Tuning an antibody Fv against a Coriobacteriia response regulator

The target, a response regulator transcription factor from Coriobacteriia (possibly a single domain of it): MPHRGAYYGLTEREIDVMHLFATGRTAARVREELVISAGTVNTHALHIYQKMDVHSRQELIEKVAAADLDAMVR

The starting antibody Fv: VH: QVQLVQSGAEVKKPGSSVKVSCKASGYTITLYWIHWVRQAPGQGLEWMGWIDPAYDIIQYNEKFKGRVTITADKSTSTAYMELSSLRSEDTAVYYCARINSYDGYWGQGTTVTVSS VL: DIQMTQSPSSLSASVGDRVTITCKASQNIGNKLAWYQQKPGKAPKSLISSASTLQSGVPSRFSGSGSGTDFTLTISSLQPEDFATYFCQQYFTLPDTFGQGTKVEIK

Co-folded model of the target and the binder:
């Protein structure tokens, strides 16, 4: 199954973080589910925000939702 | 009716700290970032950093790293910027702002004066 | 740090004039440029993002253009409320940096 984050040049780990952020996971839950440090979550988040060209969490949610809807149509 | 209301003016001595608050209303604070920007008298704008309150993801201007701390309290919808080890050149108006790709809302500004 | 140089530093114009302000980046910043308006004693107001995207509630007489290193803010027909100082900002590379401002004054 193709990952939506590959559309924006995200790494596999960045895609995992993106989906957890878009579904409302806390930073602590993201660290727990992916077994990564707080510093690593921060680094991934900054890369995601840059690669997806988002400047708010609202924009991230909208772009992820748009990508998911496109997959369903296909 | 998005509104950002900042704390009042401060007069501080060199070497002390200041903490400016920014109360957000009219929207869900975890959906948008808060930027901090300052403006010295007669000068242009200087970006200090931003916070994503949902995850406490923070970017600082390296110029201020070690002296600036940006935080947010989601329960009170309030962001904070604390600047320590104040110098006279830190005299400025400090703004919080909700800026994104499509709109921008700015607080009224907080004047911080650093003098002996 | 990326230096943002605005031209001119100030200009005088009349209501109805077409006003053009330029902003030059010291390196390629793609389209990661914003424009702001500021009146004395007031907070800045967001005008344009991504070089040319008009912000919500901003009148259509404002437009932005350019990419790479050279950018332009245009006011097609200057209004009395447009007398202000205008700033550009790059957000391509940390730290974000602003131009020194362009003051638009009544002639």
């Amino acid at each position: 199954m193709p990952h939506r984050g590959a559309y924006y040049g995200l790494t596999e780990r960045e895609i995992d973080v993106m989906h957890l952020f878009a579904t409302g996971r806390t930073a602590a839950r993201v660290r727990e589910e992916l077994v990564i440090s707080a510093g690593t979550v921060n680094t991934h988040a900054l890369h995601i925000y840059q690669k997806m060209d988002v400047h708010s969490r609202q924009e991230l949610i909208e772009k992820v939702a748009a990508a998911d809807l496109d997959a369903m149509v296909r | 009716q998005v509104q950002l209301v900042q704390s009042g003016a401060e007069v501080k001595k060199p070497g002390s700290s200041v903490k400016v608050s920014c109360k957000a209303s009219g929207y869900t604070i975890t959906l948008y970032w808060i930027h901090w920007v300052r403006q010295a008298p007669g000068q242009g704008l200087e970006w200090m950093g931003w916070i994503d309150p949902a995850y406490d993801i923070i970017q600082y201007n390296e110029k201020f790293k070690g002296r600036v701390t940006i935080t947010a309290d989601k329960s009170t919808s309030t962001a904070y910027m604390e600047l320590s080890s104040l110098r006279s050149e830190d005299t400025a108006v400090y703004y919080c702002a909700r800026i994104n790709s499509y709109d921008g809302y700015w607080g009224q500004g907080t004047t911080v004066t650093v003098s002996s | 740090d990326i230096q943002m140089t605005q031209s001119p530093s100030s200009l005088s114009a009349s209501v109805g004039d077409r006003v053009t302000i330029t902003c030059k980046a010291s390196q390629n910043i793609g389209n990661k440029l914003a424009w702001y308006q500021q009146k004395p004693g007031k907070a800045p107001k967001s005008l344009i993002s991504s070089a040319s995207t008009l912000q919500s509630g901003v009148p259509s007489r404002f437009s932005g253009s350019g990419s790479g290193t050279d950018f332009t803010l245009t006011i097609s027909s200057l209004q009395p409320e447009d007398f202000a100082t205008y700033f550009c900002q790059q957000y391509f590379t940390l730290p974000d940096t602003f131009g020194q401002g362009t003051k638009v004054e009544i002639k």

The site ran from target Phe21 and the loop at Arg25, across a helix carrying Leu46 and Tyr49, to the stretch from Asp53 to Glu59. Heavy-chain loops made most of the contacts, while the light chain reached Asp53 and His55. Numbering is sequential along each chain, and residues without a chain label are the target's. All structures and binding outcomes here were computed, and none was measured. Each mutant was built on the incumbent, the best design up to that point, and compared with it.

1. The first mutant combined heavy-chain Y32D, Y55F and I58H. Heavy-chain Tyr32 had rested on Ser56 and Gln58, heavy-chain Tyr55 had hydrogen-bonded to the backbone of Phe21 and Arg25, and heavy-chain Ile58 had only grazed Asn42. Together, the substitutions were predicted to weaken binding. The aspartate bonded to the Arg57 backbone, the phenylalanine packed without the old hydroxyl's bonds, and the histidine found no steady partner. Heavy-chain Leu31 also lost its backbone hydrogen bonds to Arg57 and Gln58, a plausible cost that could not be assigned to any one substitution.

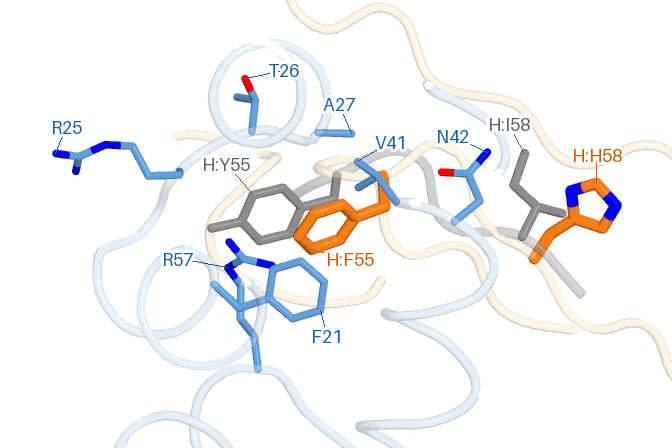
Heavy-chain Y55F and I58H near target Phe21, Arg25 and Asn42, with old side chains in gray, new ones in orange and target residues in blue. Each close-up shows one of several predicted models, with close polar atoms joined by dashes; a bond that most other predictions lack is treated as absent in the text.

2. Heavy-chain Y32S, Y55W and S101H replaced the same two tyrosines, along with a serine that hydrogen-bonded to Glu59. This mutant was expected to bind far more weakly than the incumbent. No reliable bound structure emerged, so the cause remained unclear.

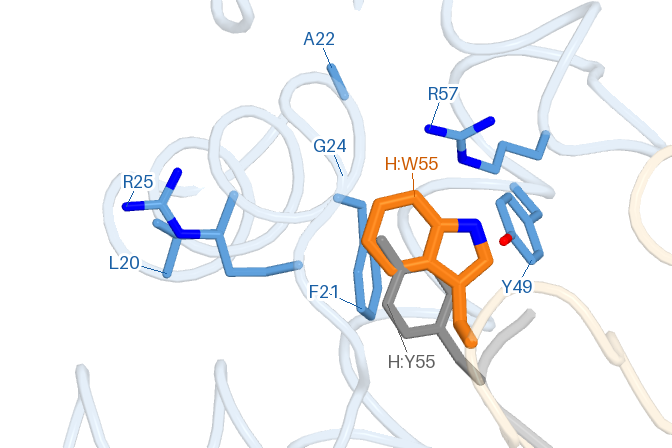
Heavy-chain Y55W with target Phe21, Arg25 and Tyr49.

3. Light-chain Y91R exchanged a ring lying against His55 for a flexible, positively charged side chain. The predicted outcome was about the same binding, and the incumbent stayed. The arginine hardly reached His55, suggesting that the ring's contact had contributed little.

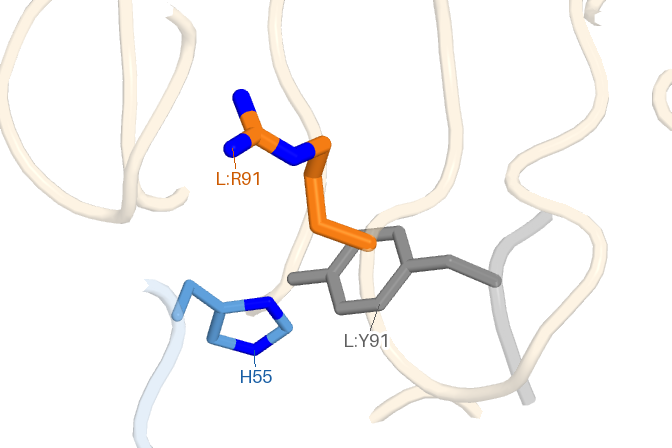
Light-chain Y91R beside target His55.

4. Heavy-chain L31Y enlarged a residue whose backbone hydrogen-bonded to that of Arg57 and Gln58. In the model, it made the binder less sticky toward the target. The tyrosine kept those bonds and added packing against Arg57, Gln58 and Ile61. The contacts did not explain the decline, a reminder that touching more of the target need not help.

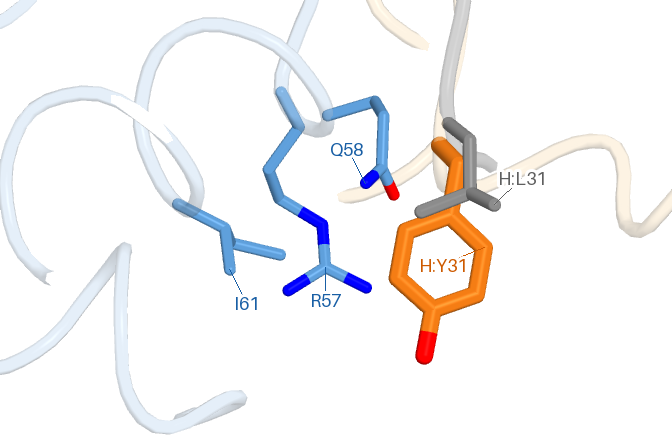
Heavy-chain L31Y with target Arg57, Gln58 and Ile61.

5. Heavy-chain I57L moved the branch point of a side chain nestled against Asn42, Ala45 and Leu46. The substitution was predicted to weaken binding. Leucine reached Tyr49 but let go of Leu46, perhaps a poor trade with the surrounding residues as they then stood.

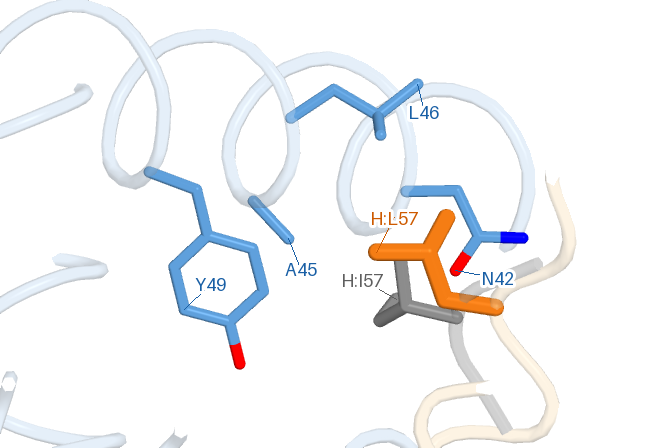
Heavy-chain I57L with target Asn42, Ala45, Leu46 and Tyr49.

6. Heavy-chain L31D put a negative charge on the residue whose backbone paired with Arg57 and Gln58. Binding was expected to be much weaker than the incumbent's. The complex could not be modelled with confidence. Despite the nearby arginine, a short, water-loving side chain may have been a poor support for this part of the loop.

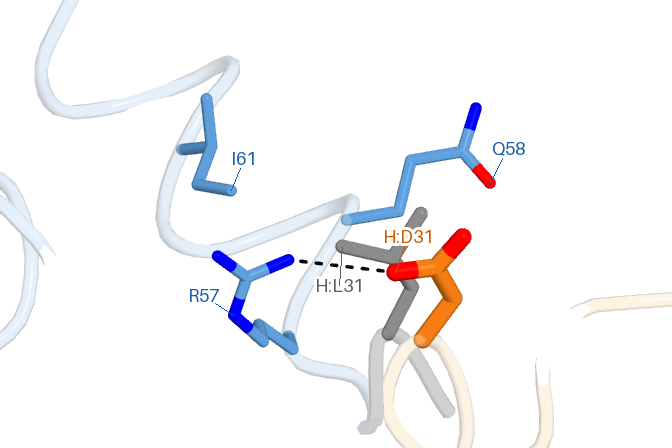
Heavy-chain L31D with target Arg57, Gln58 and Ile61.

7. Heavy-chain L31G removed that side chain altogether, leaving the backbone groups that had bonded to Arg57 and Gln58. The computed result was a steep decline in binding, again without a trustworthy pose. Since tyrosine, aspartate and glycine all fell short, leucine's moderate, nonpolar bulk may have helped position the backbone.

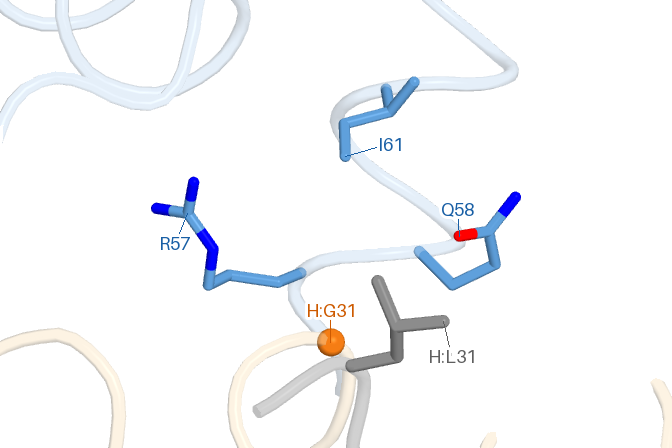
Heavy-chain L31G with target Arg57, Gln58 and Ile61.

8. Heavy-chain S101D replaced the serine that held Glu59 through side-chain and backbone hydrogen bonds. It was predicted to leave the binder far less sticky. There was no dependable structure to inspect, but aspartate lacks serine's hydroxyl donor and would probably have repelled the glutamate.

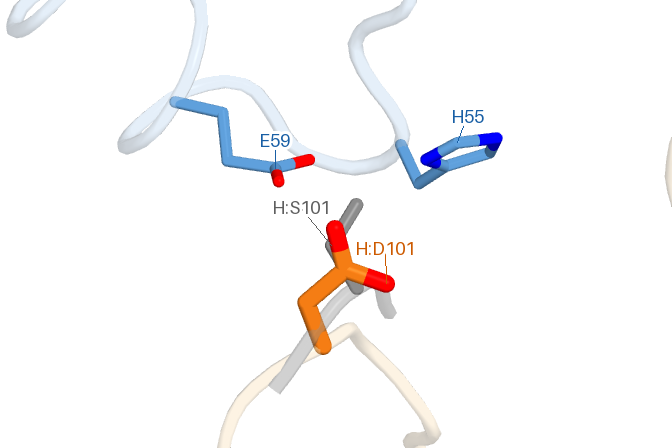
Heavy-chain S101D with target His55 and Glu59.

9. Heavy-chain Y55I removed the tyrosine that bonded to the Phe21 and Arg25 backbone and lay against those residues, Thr26 and Ala27. The substitution was predicted to strengthen binding, and this mutant became the incumbent. Isoleucine packed against Phe21, Gly24, Arg25 and Thr26, while its backbone hydrogen-bonded to that of Ala27. The compact side chain probably let the loop settle closer. Heavy-chain Ala54 also met Arg57 and heavy-chain Ile57 met Phe21, although heavy-chain Asp52 lost its bond to Tyr49.

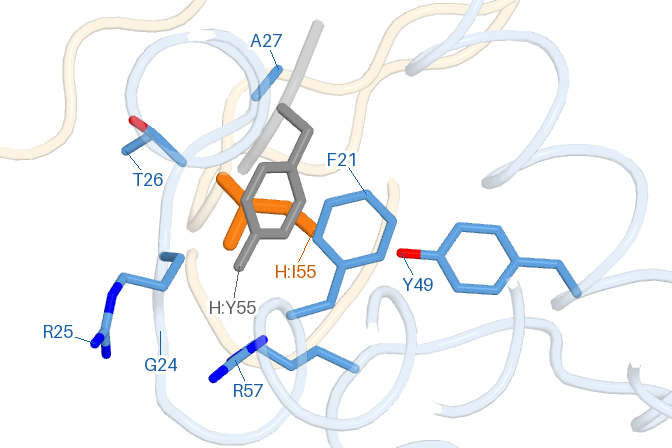
Heavy-chain Y55I with target Phe21, Gly24, Arg25, Thr26 and Ala27.

10. Heavy-chain Y32Q replaced a tyrosine that now rested on Ser56 and hydrogen-bonded to Gln58. This mutant was expected to bind more tightly than the incumbent, and it took over. Glutamine kept a bond to Gln58 and gave up the Ser56 contact. A slimmer, neutral partner may have suited this polar spot, though no added contact accounted for the gain.

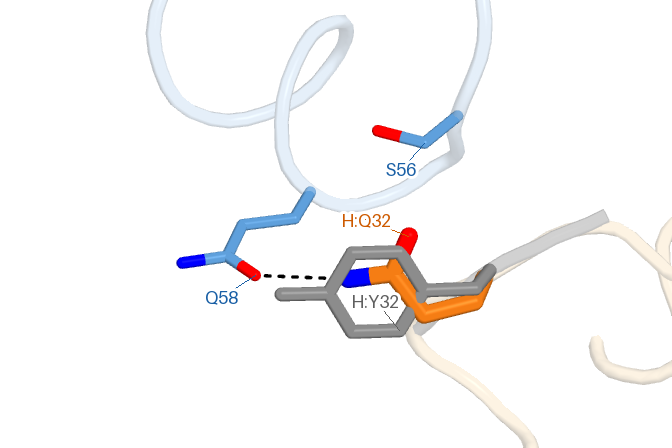
Heavy-chain Y32Q with target Ser56 and Gln58.

11. Heavy-chain N100T altered a residue that only brushed His55, Ser56 and Glu59. The predicted outcome for binding was a decline. Threonine merely skimmed Gln58, but the interface shifted around it. Heavy-chain Asp52 gained a salt bridge to Arg57, while heavy-chain Leu31 lost its backbone pairing and heavy-chain Gln32 its bond to Gln58. The asparagine may have mattered indirectly, by keeping neighbouring loops in place.

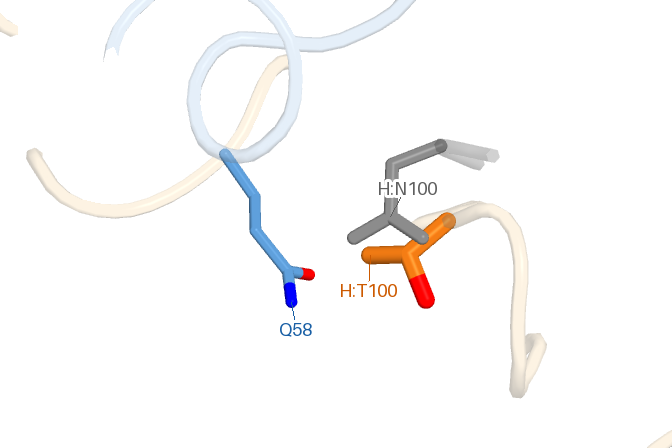
Heavy-chain N100T near target Gln58, with the old binder laid onto the new pose.

12. Heavy-chain I57L came together with light-chain Y91F and L94I. The old residues had touched, respectively, the Phe21, Ala27 and Ala45 patch, His55, and Leu46. The combination made the binder stickier in the model, and all three were carried forward. The leucine packed against Phe21, Ala45 and Tyr49, and the light-chain replacements kept their predecessors' partners. Heavy-chain Asp52 formed a salt bridge with Arg57, and light-chain Phe92 reached Gln50. No single substitution could take the credit. Heavy-chain I57L had fared worse alone, so either its new surroundings suited it or its companions made up for it.

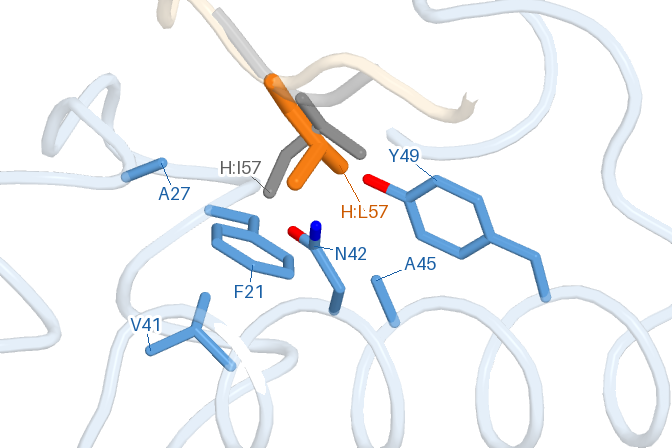
Heavy-chain I57L with target Phe21, Ala27, Ala45 and Tyr49.

13. Heavy-chain S101T added a methyl group to the residue hydrogen-bonded to Glu59. It was predicted to leave binding essentially unchanged, and serine stayed. Threonine preserved the side-chain and backbone bonds. Alongside the aspartate result, this suggested that a small hydroxyl donor was what mattered.

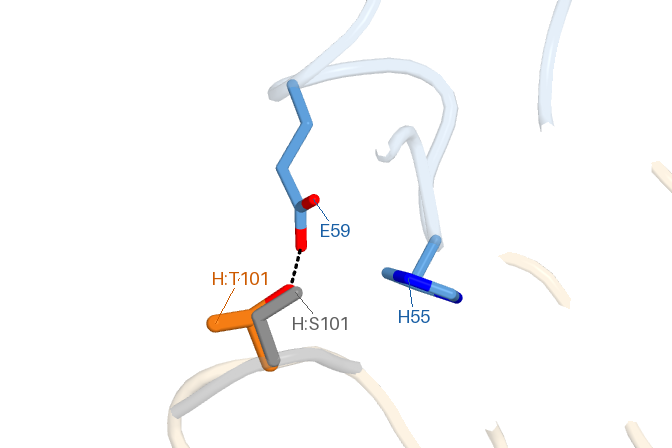
Heavy-chain S101T with target His55 and Glu59.

14. Light-chain F91N swapped the ring against His55 for a small amide. Binding was expected to be on par with the incumbent, which was retained. Asparagine made only glancing contact with His55, and the salt bridge from heavy-chain Asp52 to Arg57 disappeared, while light-chain Lys32 bonded to the Gln50 backbone. As with arginine earlier, the ring seemed dispensable.

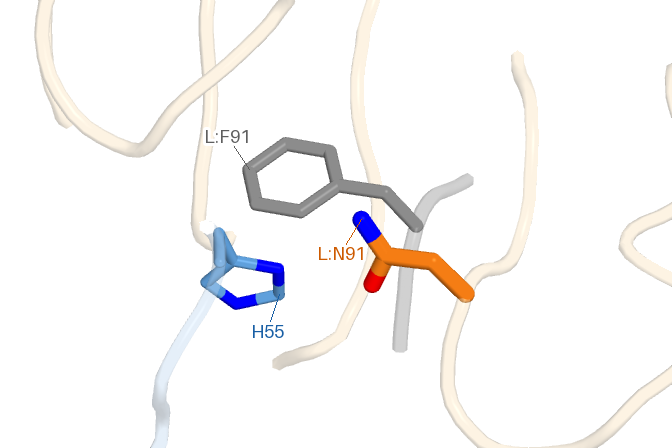
Light-chain F91N beside target His55.

15. Heavy-chain Q32D and L57I were combined with light-chain F91Y. The glutamine had bonded to Gln58, the leucine had packed on Phe21, Ala45 and Tyr49, and the phenylalanine had lain against His55. The computed outcome was weaker binding. Isoleucine lost Tyr49, and tyrosine added a backbone bond to His55. The aspartate bonded to the backbone of Arg57 and Gln58, while heavy-chain Leu31 lost its hold there. That echoed the first mutant and hinted that aspartate competed for this backbone, though it was never tested alone.

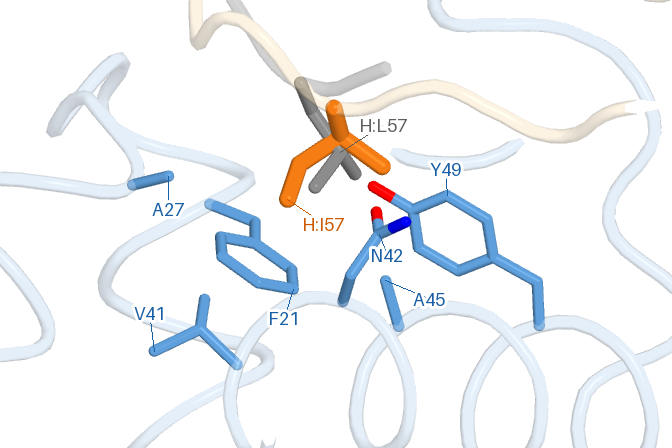
Heavy-chain L57I with target Phe21, Ala45 and Tyr49.

The best design overall was mutant 12, carrying heavy-chain Y32Q, Y55I and I57L with light-chain Y91F and L94I. Its interface was modelled with confidence, and it was predicted to bind far better than the starting Fv.

Its sequence: VH: QVQLVQSGAEVKKPGSSVKVSCKASGYTITLQWIHWVRQAPGQGLEWMGWIDPAIDLIQYNEKFKGRVTITADKSTSTAYMELSSLRSEDTAVYYCARINSYDGYWGQGTTVTVSS VL: DIQMTQSPSSLSASVGDRVTITCKASQNIGNKLAWYQQKPGKAPKSLISSASTLQSGVPSRFSGSGSGTDFTLTISSLQPEDFATYFCQQFFTIPDTFGQGTKVEIK

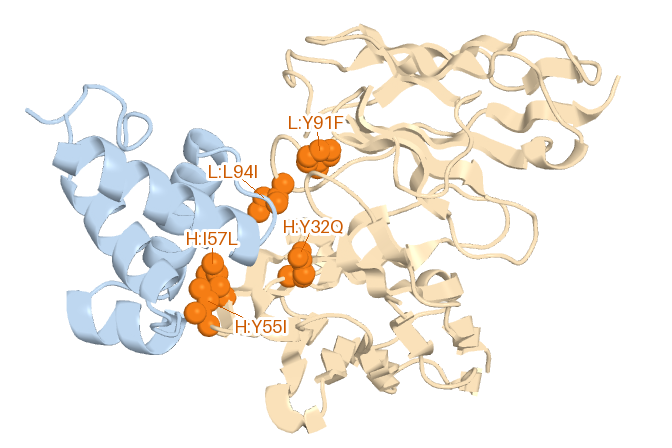
The final complex, with the target in pale blue, the binder in pale orange and side chains that differ from the start as orange spheres.

The predictions favored a binder that met this target's exposed backbone at two places. At Arg57 and Gln58, they preferred leucine at heavy-chain 31, with neutral glutamine beside it at heavy-chain 32. Around Phe21 and Ala27, they preferred compact, nonpolar isoleucine at heavy-chain 55. Glu59 called for a small hydroxyl at heavy-chain 101, either serine or threonine.

Between these points, heavy-chain Trp33, Trp50 and Leu57 covered Tyr49, and light-chain Ile94 covered Leu46. The tryptophans were never varied, and the leucine and isoleucine were favored only as part of a combination. Light-chain 91 tolerated quite different side chains. The predictions argued against tyrosine, aspartate or glycine at heavy-chain 31, aspartate facing Glu59, threonine in place of heavy-chain Asn100 and, less certainly, aspartate at heavy-chain 32. Every mutant seen to gain contacts while losing the backbone pairing of heavy-chain Leu31 was predicted to bind more weakly.